Redesigning a minibinder against a Streptomyces FUSC family protein

The starting design was a helical, 92-residue minibinder, modelled with its second through fifth helices against a Streptomyces FUSC family protein, possibly just one domain of it.

Target: MTRSPEPQVASARRQLEALLEDLGRRGTTPPDPSVRAQLSCLRTLLSLMEADAHLGTPGQRLSLLRRARAHARTTTVLTAHLLNEATHPR

Starting binder: MKKKKKEKEVEKYIDAVGKKVKDEEAAERLKALFKKANLKIIPVFVKVIKASGGRLLKKLLILFSYDYKPPSPETKKLEKEIRKDLKKELKK

The predicted pose of the binder on its target:
């Protein structure tokens, strides 16, 4: 067996990593809440994928889960902003 | 207005999982992200969710649903796993 994750999972992770790198390169700190929400959601997904596939130390897995939770909290705040703007336009 | 078949499929998955974790507000927040997202994100998101058999979407919505909802068995399991992992790390 060549890898723990299925080939489909590995391909999806690579595409997710490439997308994150592309969005992050557009600026050092994007101020747009929509872009920040997109980044933080994708980072949540990546951290969860890495935690699911992880066969290493419990500390490394915990770090990935902590990272996923931090990104998810950011995503929750930013997507609540996006949803509020959709229901209260100017 | 043109709706892509893939976008509608994603929204169905999100709604179904939102009902399962009993947090339709989290599902609406995630759908709001897709309505404002770059179209490059939707195909990658779909690929990730399908590759995981849907488990990642469930975990994602559970984490988005930090607030006060009654947990489903799956939501409770994920929260317990995260707490257990954090507790183990704090004991080191």

Binder helices 3 and 4 lay along a leucine-rich surface, helix 2 sat near target Gln38 and Thr79, and helix 5 formed salt bridges with target Arg61. Nothing was measured in a lab: structures were predicted, and each effect was judged by the model's score for the interface. All mutations were in the binder, and each design was built on and compared with the incumbent, the best so far.

The first design was Arg29Tyr/Leu60Phe/Lys92Pro. Arg29 had rested on target Thr79 and Ala80, and Leu60 on target Thr44 and Leu45, while Lys92 had no steady partner. It ranked worse. Tyr29 moved to target Leu83 and Phe60 added target Cys41, but binder Phe64 lost target Ala72, perhaps displaced by the new ring nearby.

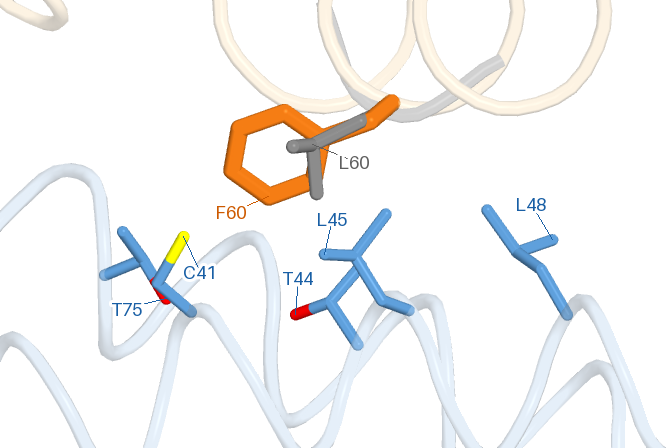
Leu60Phe near target Cys41, Thr44 and Leu45, with the old side chain gray, the new one orange and target residues blue. Here and below, any dashes link polar atoms that lie close in one sampled model; a bond that most other predictions lack is treated as absent in the text.

Arg29Tyr/Ala51Val/Glu81Gln/Lys88Met revisited position 29. Ala51 had touched target Gln8 and Val9, Glu81 had paired with target Arg61, and Lys88 had no regular contact. The score was about level, so the incumbent stayed. Tyr29 covered target Thr79 and Leu83, Val51 added target Ala12, and Gln81 gave up the salt bridge. Either that bridge mattered little or the added packing offset its loss.

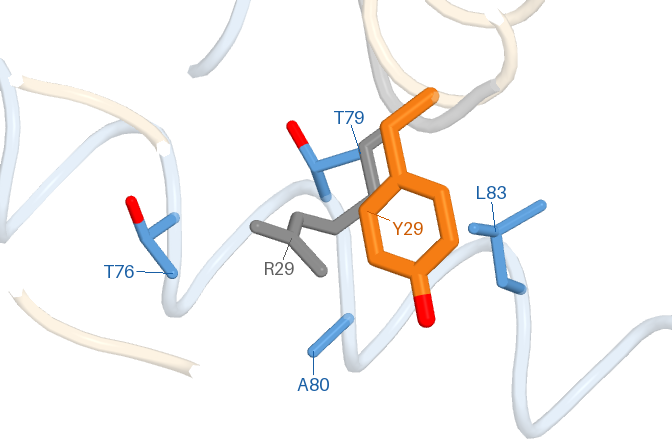
Arg29Tyr beside target Thr76, Thr79, Ala80 and Leu83.

Next came Arg29Lys/Lys36Ser/Val48Leu/Leu63Ile. Besides Arg29, this replaced Lys36, which met target Gln38, Leu82 and Glu85; Val48, against target Ala12, Leu16 and Met49; and Leu63, against target Leu48, Ala68 and Ala72. The calculation strongly disfavored it and found no reliable placement. Reshaping two nonpolar contacts together may have spoiled the fit.

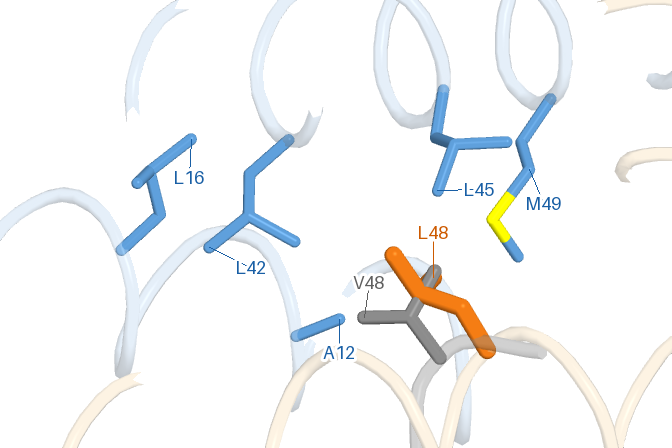
Val48Leu among target Ala12, Leu16, Leu45 and Met49.

Glu7Leu/Arg29Leu/Lys36Leu/Ile41Val changed the same two basic residues, along with noncontacting Glu7 and Ile41, which lay against target Leu19, Leu23, Gln38 and Leu42. Predicted binding was stronger, making this the incumbent. Leu29 settled on target Thr76 and Thr79. Leu36 kept target Leu82 and made a backbone hydrogen bond with target Ser34, while Val41 retained only target Leu19. Leucines plausibly suited the methyl-rich surface facing helix 2, though no mutation was tested alone.

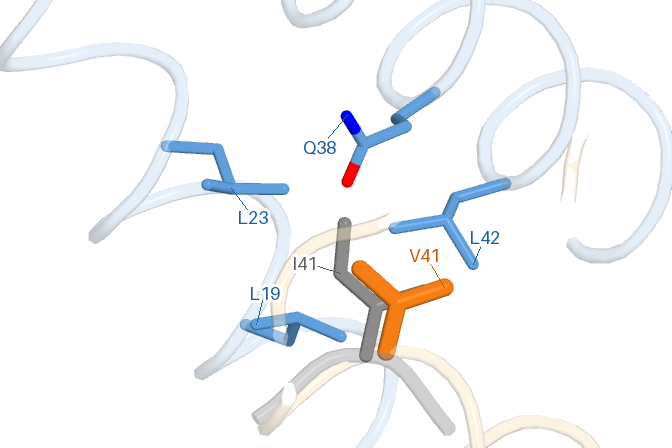
Ile41Val near target Leu19, Leu23, Gln38 and Leu42.

In Leu33Asp/Val41Phe/Ile82Met/Glu89Asp, the main contacts affected were Leu33 on target Ala37, Gln38 and Cys41, and Val41 on target Leu19. Ile82 had no lasting partner, and Glu89 grazed target Gly59 and Leu62. It was far inferior by the score, with no trustworthy complex. Burying an aspartate, which must shed its water, was one likely cost.

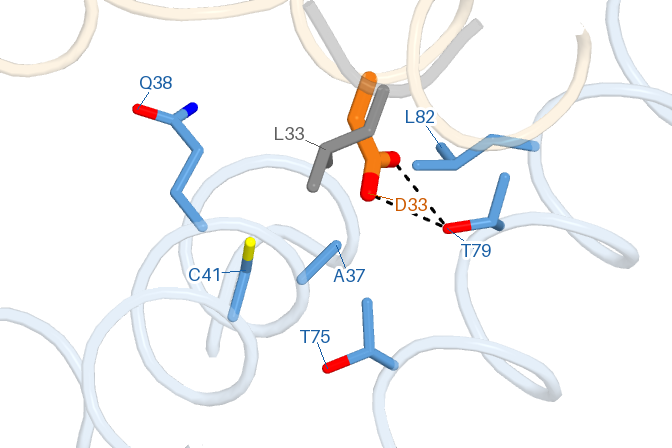
Leu33Asp near target Ala37, Gln38 and Cys41.

Asn38Asp/Lys40Phe/Leu60Lys/Leu63Ala followed. Asn38 had a backbone hydrogen bond with target Gln38, and Lys40 paired with target Asp22 close to Arg26. Leu60 met target Thr44 and Leu45, and Leu63 met target Leu48, Ala68, Arg69 and Ala72. This ranked far worse and could not be placed confidently. Charging one leucine's site and truncating the other probably undermined the nonpolar face of helix 4.

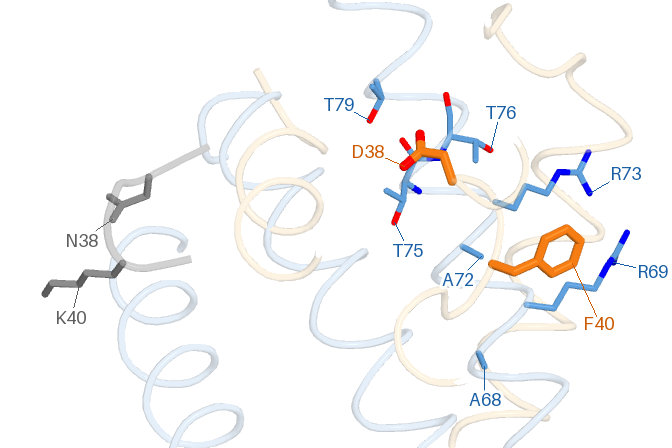
Lys40Phe and Asn38Asp laid onto the earlier design's pose, with target Arg69, Ala72, Arg73 and Thr76 among the residues drawn.

Leu33Arg/Val48Ala/Leu63Ile altered the side chains facing target Cys41, Leu16 and Leu48, respectively. Predicted binding was much weaker, and the arrangement of the complex was uncertain. A buried charge, a cavity or a poorly fitting branched side chain could each have contributed.

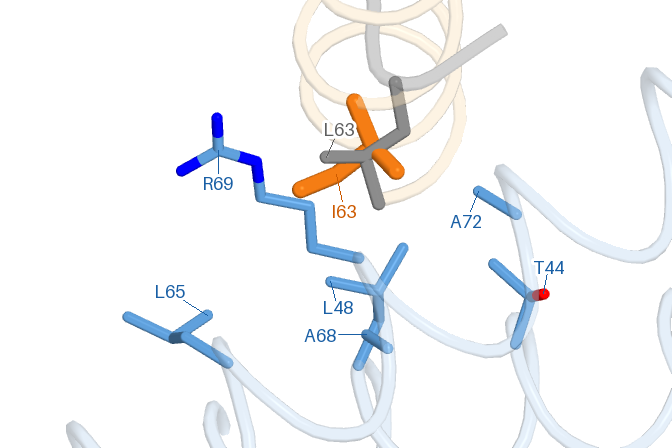
Leu63Ile near target Leu48, Ala68, Arg69 and Ala72.

Leu63Met/Tyr66Leu/Asp67Ser stayed within helix 4, where Leu63 lay between target Leu48 and Ala72, Tyr66 leaned on target Arg69, and Asp67 on target Arg73. The calculation favored it, and all three were carried forward. Met63 traded target Ala72 for Leu65, Leu66 made no steady contact, and Ser67 kept target Arg73 while hydrogen bonding to target Thr76. Methionine's flexibility and the new hydrogen bond were both plausible contributors.

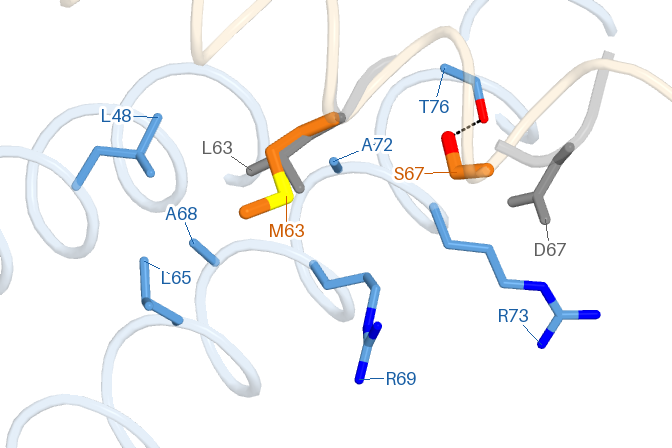
Leu63Met and Asp67Ser with target Leu48, Leu65, Arg69, Arg73 and Thr76.

Then came Leu29Glu/Leu30Met/Asn38Phe/Ile49Met. Leu29 had covered target Thr76 and Thr79, Asn38 had bonded to target Gln38, and Leu30 and Ile49 had only brushed target Cys41 and Leu45, respectively. The design ranked far worse, without a dependable pose. Glutamate may have been a poor cover for the threonine methyl groups.

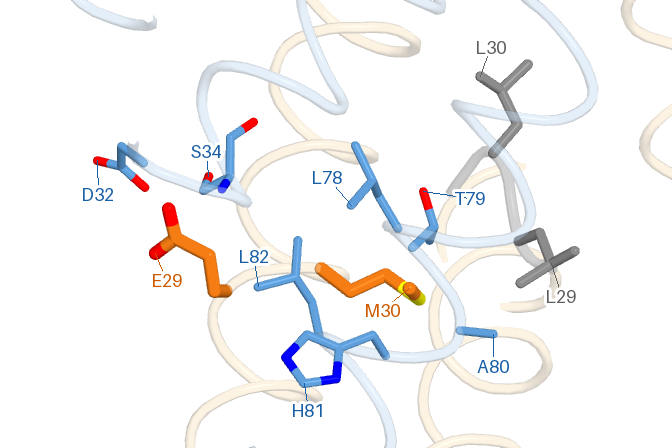
Leu29Glu and Leu30Met laid onto the earlier design's pose, with target Ser34, Thr79 and Leu82 among the residues drawn.

Leu29Lys/Leu30Phe/Ala32Val/Ala37Ser changed the same two leucines, plus Ala32 on target Leu83 and Ala37 on target Gln38. It was heavily disfavored by the calculation. Lys29 slid from target Thr76 toward Leu83, while the other three kept their partners. Binder Asn38 and Ser67 both lost their hydrogen bonds, suggesting that the disturbance spread beyond helix 2.

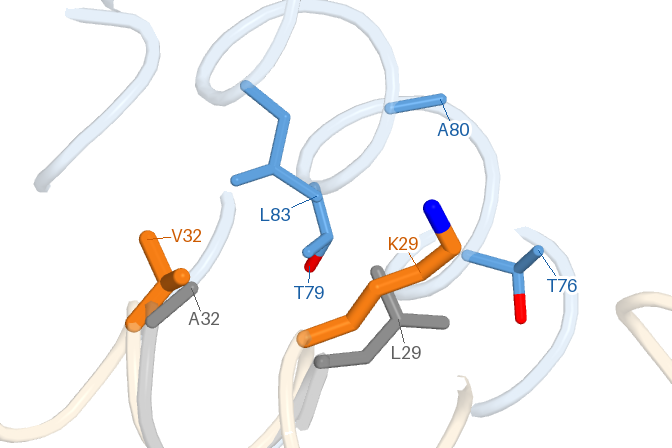
Leu29Lys and Ala32Val beside target Thr76, Thr79, Ala80 and Leu83.

In Lys40Thr/Val48Leu/Ala51Val/Phe64Gln, Lys40 had been near target Arg26, Val48 and Ala51 had lined the target helix running from Gln8 to Leu16, and Phe64 had covered target Ala72, Thr75 and Thr76. Predicted binding was far weaker. The binder shifted: Leu48 lost target Leu16, Val51 lost target Gln8, and Thr40 and Gln64 made only glancing contacts. Extra bulk may have pushed helix 3 away, since binder Lys47 also lost target Ser11 and Gln15.

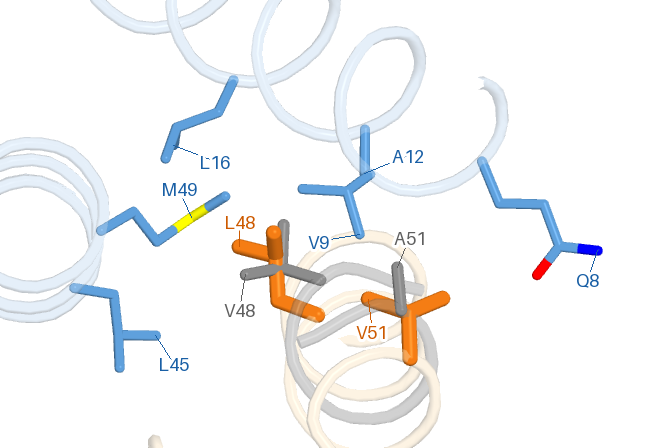
Val48Leu and Ala51Val with target Gln8, Val9, Ala12, Leu16 and Met49.

Leu33Phe/Ala37Glu/Met63Gln replaced two residues touching target Gln38 and the methionine reaching target Leu65. By the score it was far inferior. Phe33 actually added target Thr75 and Thr79, but Glu37 merely skimmed target Ser34, and Gln63 lost target Leu65 and Ala68. An amide probably suited that nonpolar pocket poorly, and the ring's extra contacts did not rescue the design.

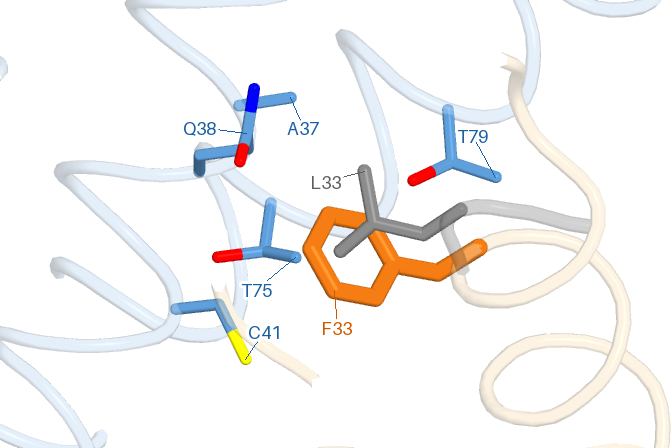
Leu33Phe among target Ala37, Gln38, Cys41, Thr75 and Thr79.

Val41Tyr/Pro43Met/Val46Ile/Phe64Ile changed Val41, which touched only target Leu19, two helix 3 residues without regular partners, and Phe64 over target Ala72, Thr75 and Thr76. It ranked better and became the incumbent. Tyr41 spanned target Leu19, Leu23, Gln38 and Leu42 and hydrogen bonded to the target Gln38 backbone. Met43 and Ile46 stayed off the interface, and Ile64 touched it only lightly. Filling the pocket while satisfying a polar group seemed the likeliest benefit, although removing proline might also have steadied the helix.

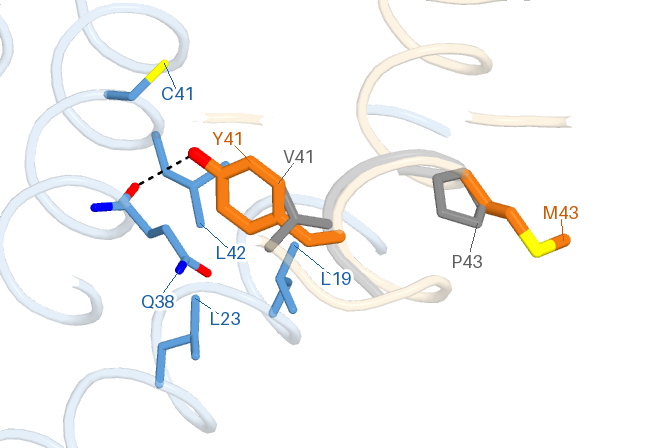
Val41Tyr and Pro43Met with target Leu19, Leu23, Gln38 and Leu42.

Leu29Asn/Ala32Met/Lys47Arg/Leu66Thr came next. Leu29 had sat on the two target threonines, Ala32 on target Leu83, and Leu66 just within reach of target Arg69. Lys47 had hydrogen bonded to target Ser11 and lain along target Ala12 and Gln15. Predicted binding was weaker. Met32 added target Leu82, but Asn29 made only slight contact, Thr66 nothing steady, and Arg47 engaged only target Gln15. Thinner packing at positions 29 and 47 may have been responsible.

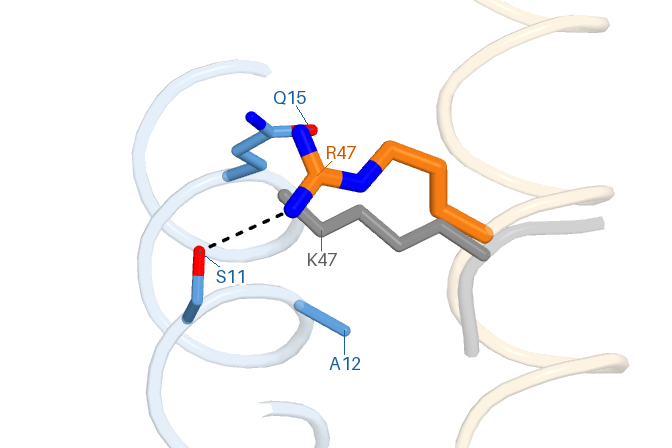
Lys47Arg beside target Ser11, Ala12 and Gln15.

Asn38Ser/Pro73Lys/Lys87Asn involved three residues with no consistent target contact in the incumbent. The ranking was essentially unchanged, and the design was not kept. Ser38 brushed target Gln38 and the others stayed clear, as would be expected of peripheral positions.

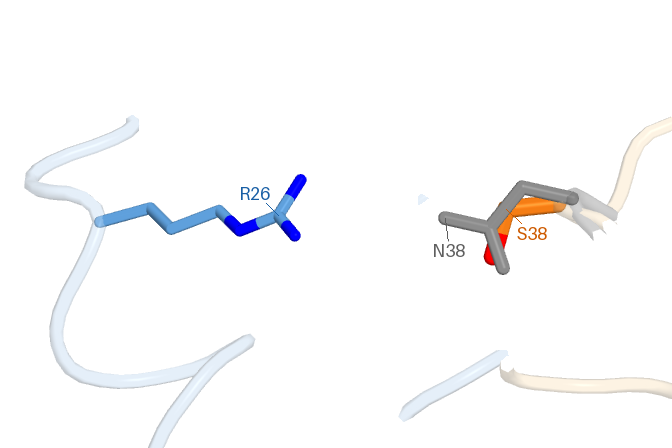
Asn38Ser with target Arg26.

Tyr41Phe/Val44Tyr/Val48Leu/Ser67Glu altered the tyrosine bonded to target Gln38, Val44 on target Gln15, Leu16 and Leu19, Val48 on target Ala12, Leu16, Leu45 and Met49, and the serine bonded to target Thr76. The calculation disfavored it. Glu67 gained salt bridges with target Arg69 and Arg73, and Tyr44 bonded to the target Ala12 backbone. However, Phe41 lacked the hydroxyl's bond, both it and Tyr44 left target Leu19, and Leu48 kept only target Met49. The lost packing apparently outweighed the polar gains.

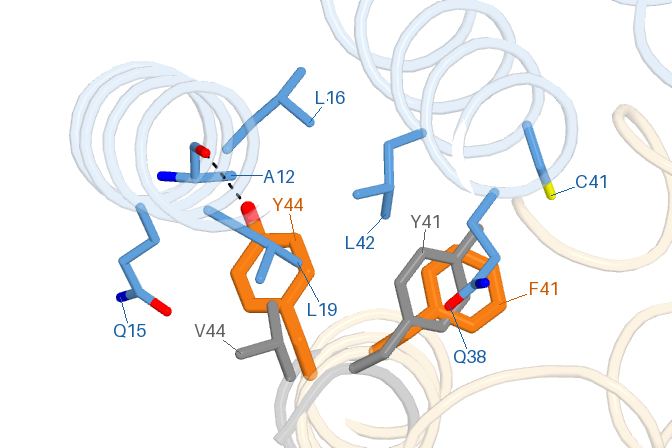
Tyr41Phe and Val44Tyr near target Ala12, Gln15, Leu19, Gln38 and Leu42.

Of the residues replaced in Asn38Gln/Ala51Phe/Lys92Leu, Ala51 sat against target Gln8 and Val9, Lys92 grazed target Arg61, and Asn38 had no steady partner. The result was inferior by the score. Gln38 of the binder made only faint contacts and Leu92 none that lasted. Phe51 swapped its partners for target Ala12, which binder Lys47 lost, suggesting that the ring was too large.

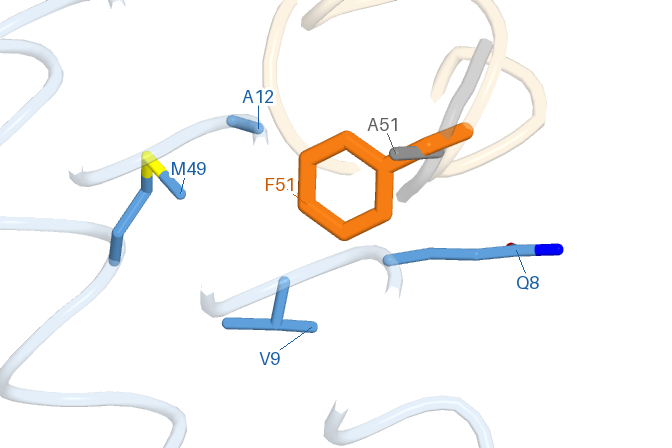
Ala51Phe with target Gln8, Val9, Ala12 and Met49.

Leu29Ile/Leu36Gln/Tyr41Ser/Val48Lys changed the leucines on target Thr79 and Leu82, the tyrosine in the target's Leu19 pocket, and the valine against target Leu16. It ranked far worse, and the binder moved. Ile29 and Gln36 kept their packing partners. Ser41 hydrogen bonded to target Gln38 but left the leucines uncovered, while Lys48 bonded to target Gln15 and lost target Leu16 and Leu45. Hydrogen bonds seemed a poor substitute for nonpolar packing here.

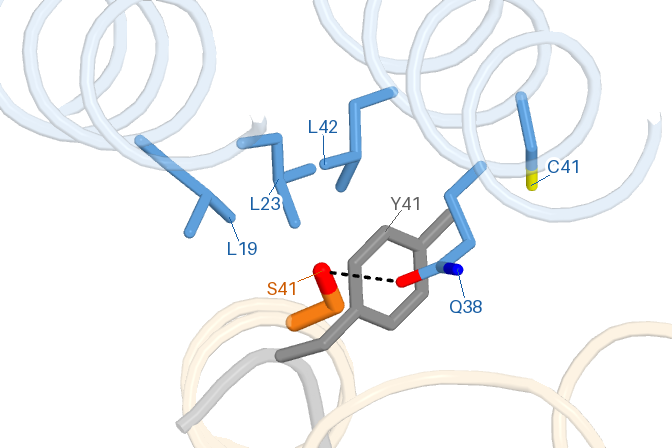
Tyr41Ser near target Leu19, Leu23, Gln38 and Leu42.

The best design overall was the incumbent set by Val41Tyr/Pro43Met/Val46Ile/Phe64Ile, which also carried Glu7Leu/Arg29Leu/Lys36Leu and Leu63Met/Tyr66Leu/Asp67Ser. It ranked far better than the start, with a confidently predicted interface.

Final binder: MKKKKKLKEVEKYIDAVGKKVKDEEAAELLKALFKLANLKYIMVFIKVIKASGGRLLKKLLIMISLSYKPPSPETKKLEKEIRKDLKKELKK

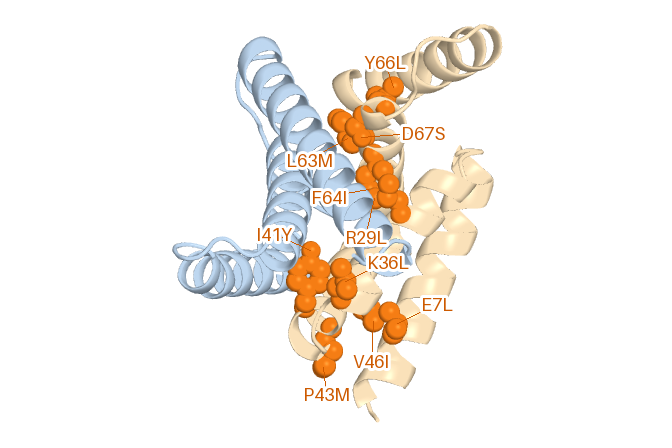
The final complex, with the target pale blue, the binder pale orange and side chains that differ from the start as orange spheres.

The predictions favored closely fitted nonpolar side chains on three binder helices, though grouped mutations left individual contributions uncertain. On helix 3, they favored Tyr41 filling the target's Leu19, Leu23 and Leu42 pocket and bonding to its Gln38 backbone, with compact Val44, Val48 and Ala51 along the target helix bearing Leu16, and Lys47 reaching target Ser11. On helix 2, leucines at 29, 33 and 36 covered target Thr79, Cys41 and Leu82. On helix 4, Leu56, Leu60 and flexible Met63 lined the surface around target Thr44 and Leu48, flanked by Lys59 pairing with target Asp52 and Ser67 bonding to target Thr76.

The predictions argued against putting charged or polar groups at binder positions 29, 33, 48, 60 and 63, or a ring at 44 or 51. Every design that changed Leu33 or Val48, even conservatively, ranked lower, and added salt bridges or hydrogen bonds did not make up for lost nonpolar packing.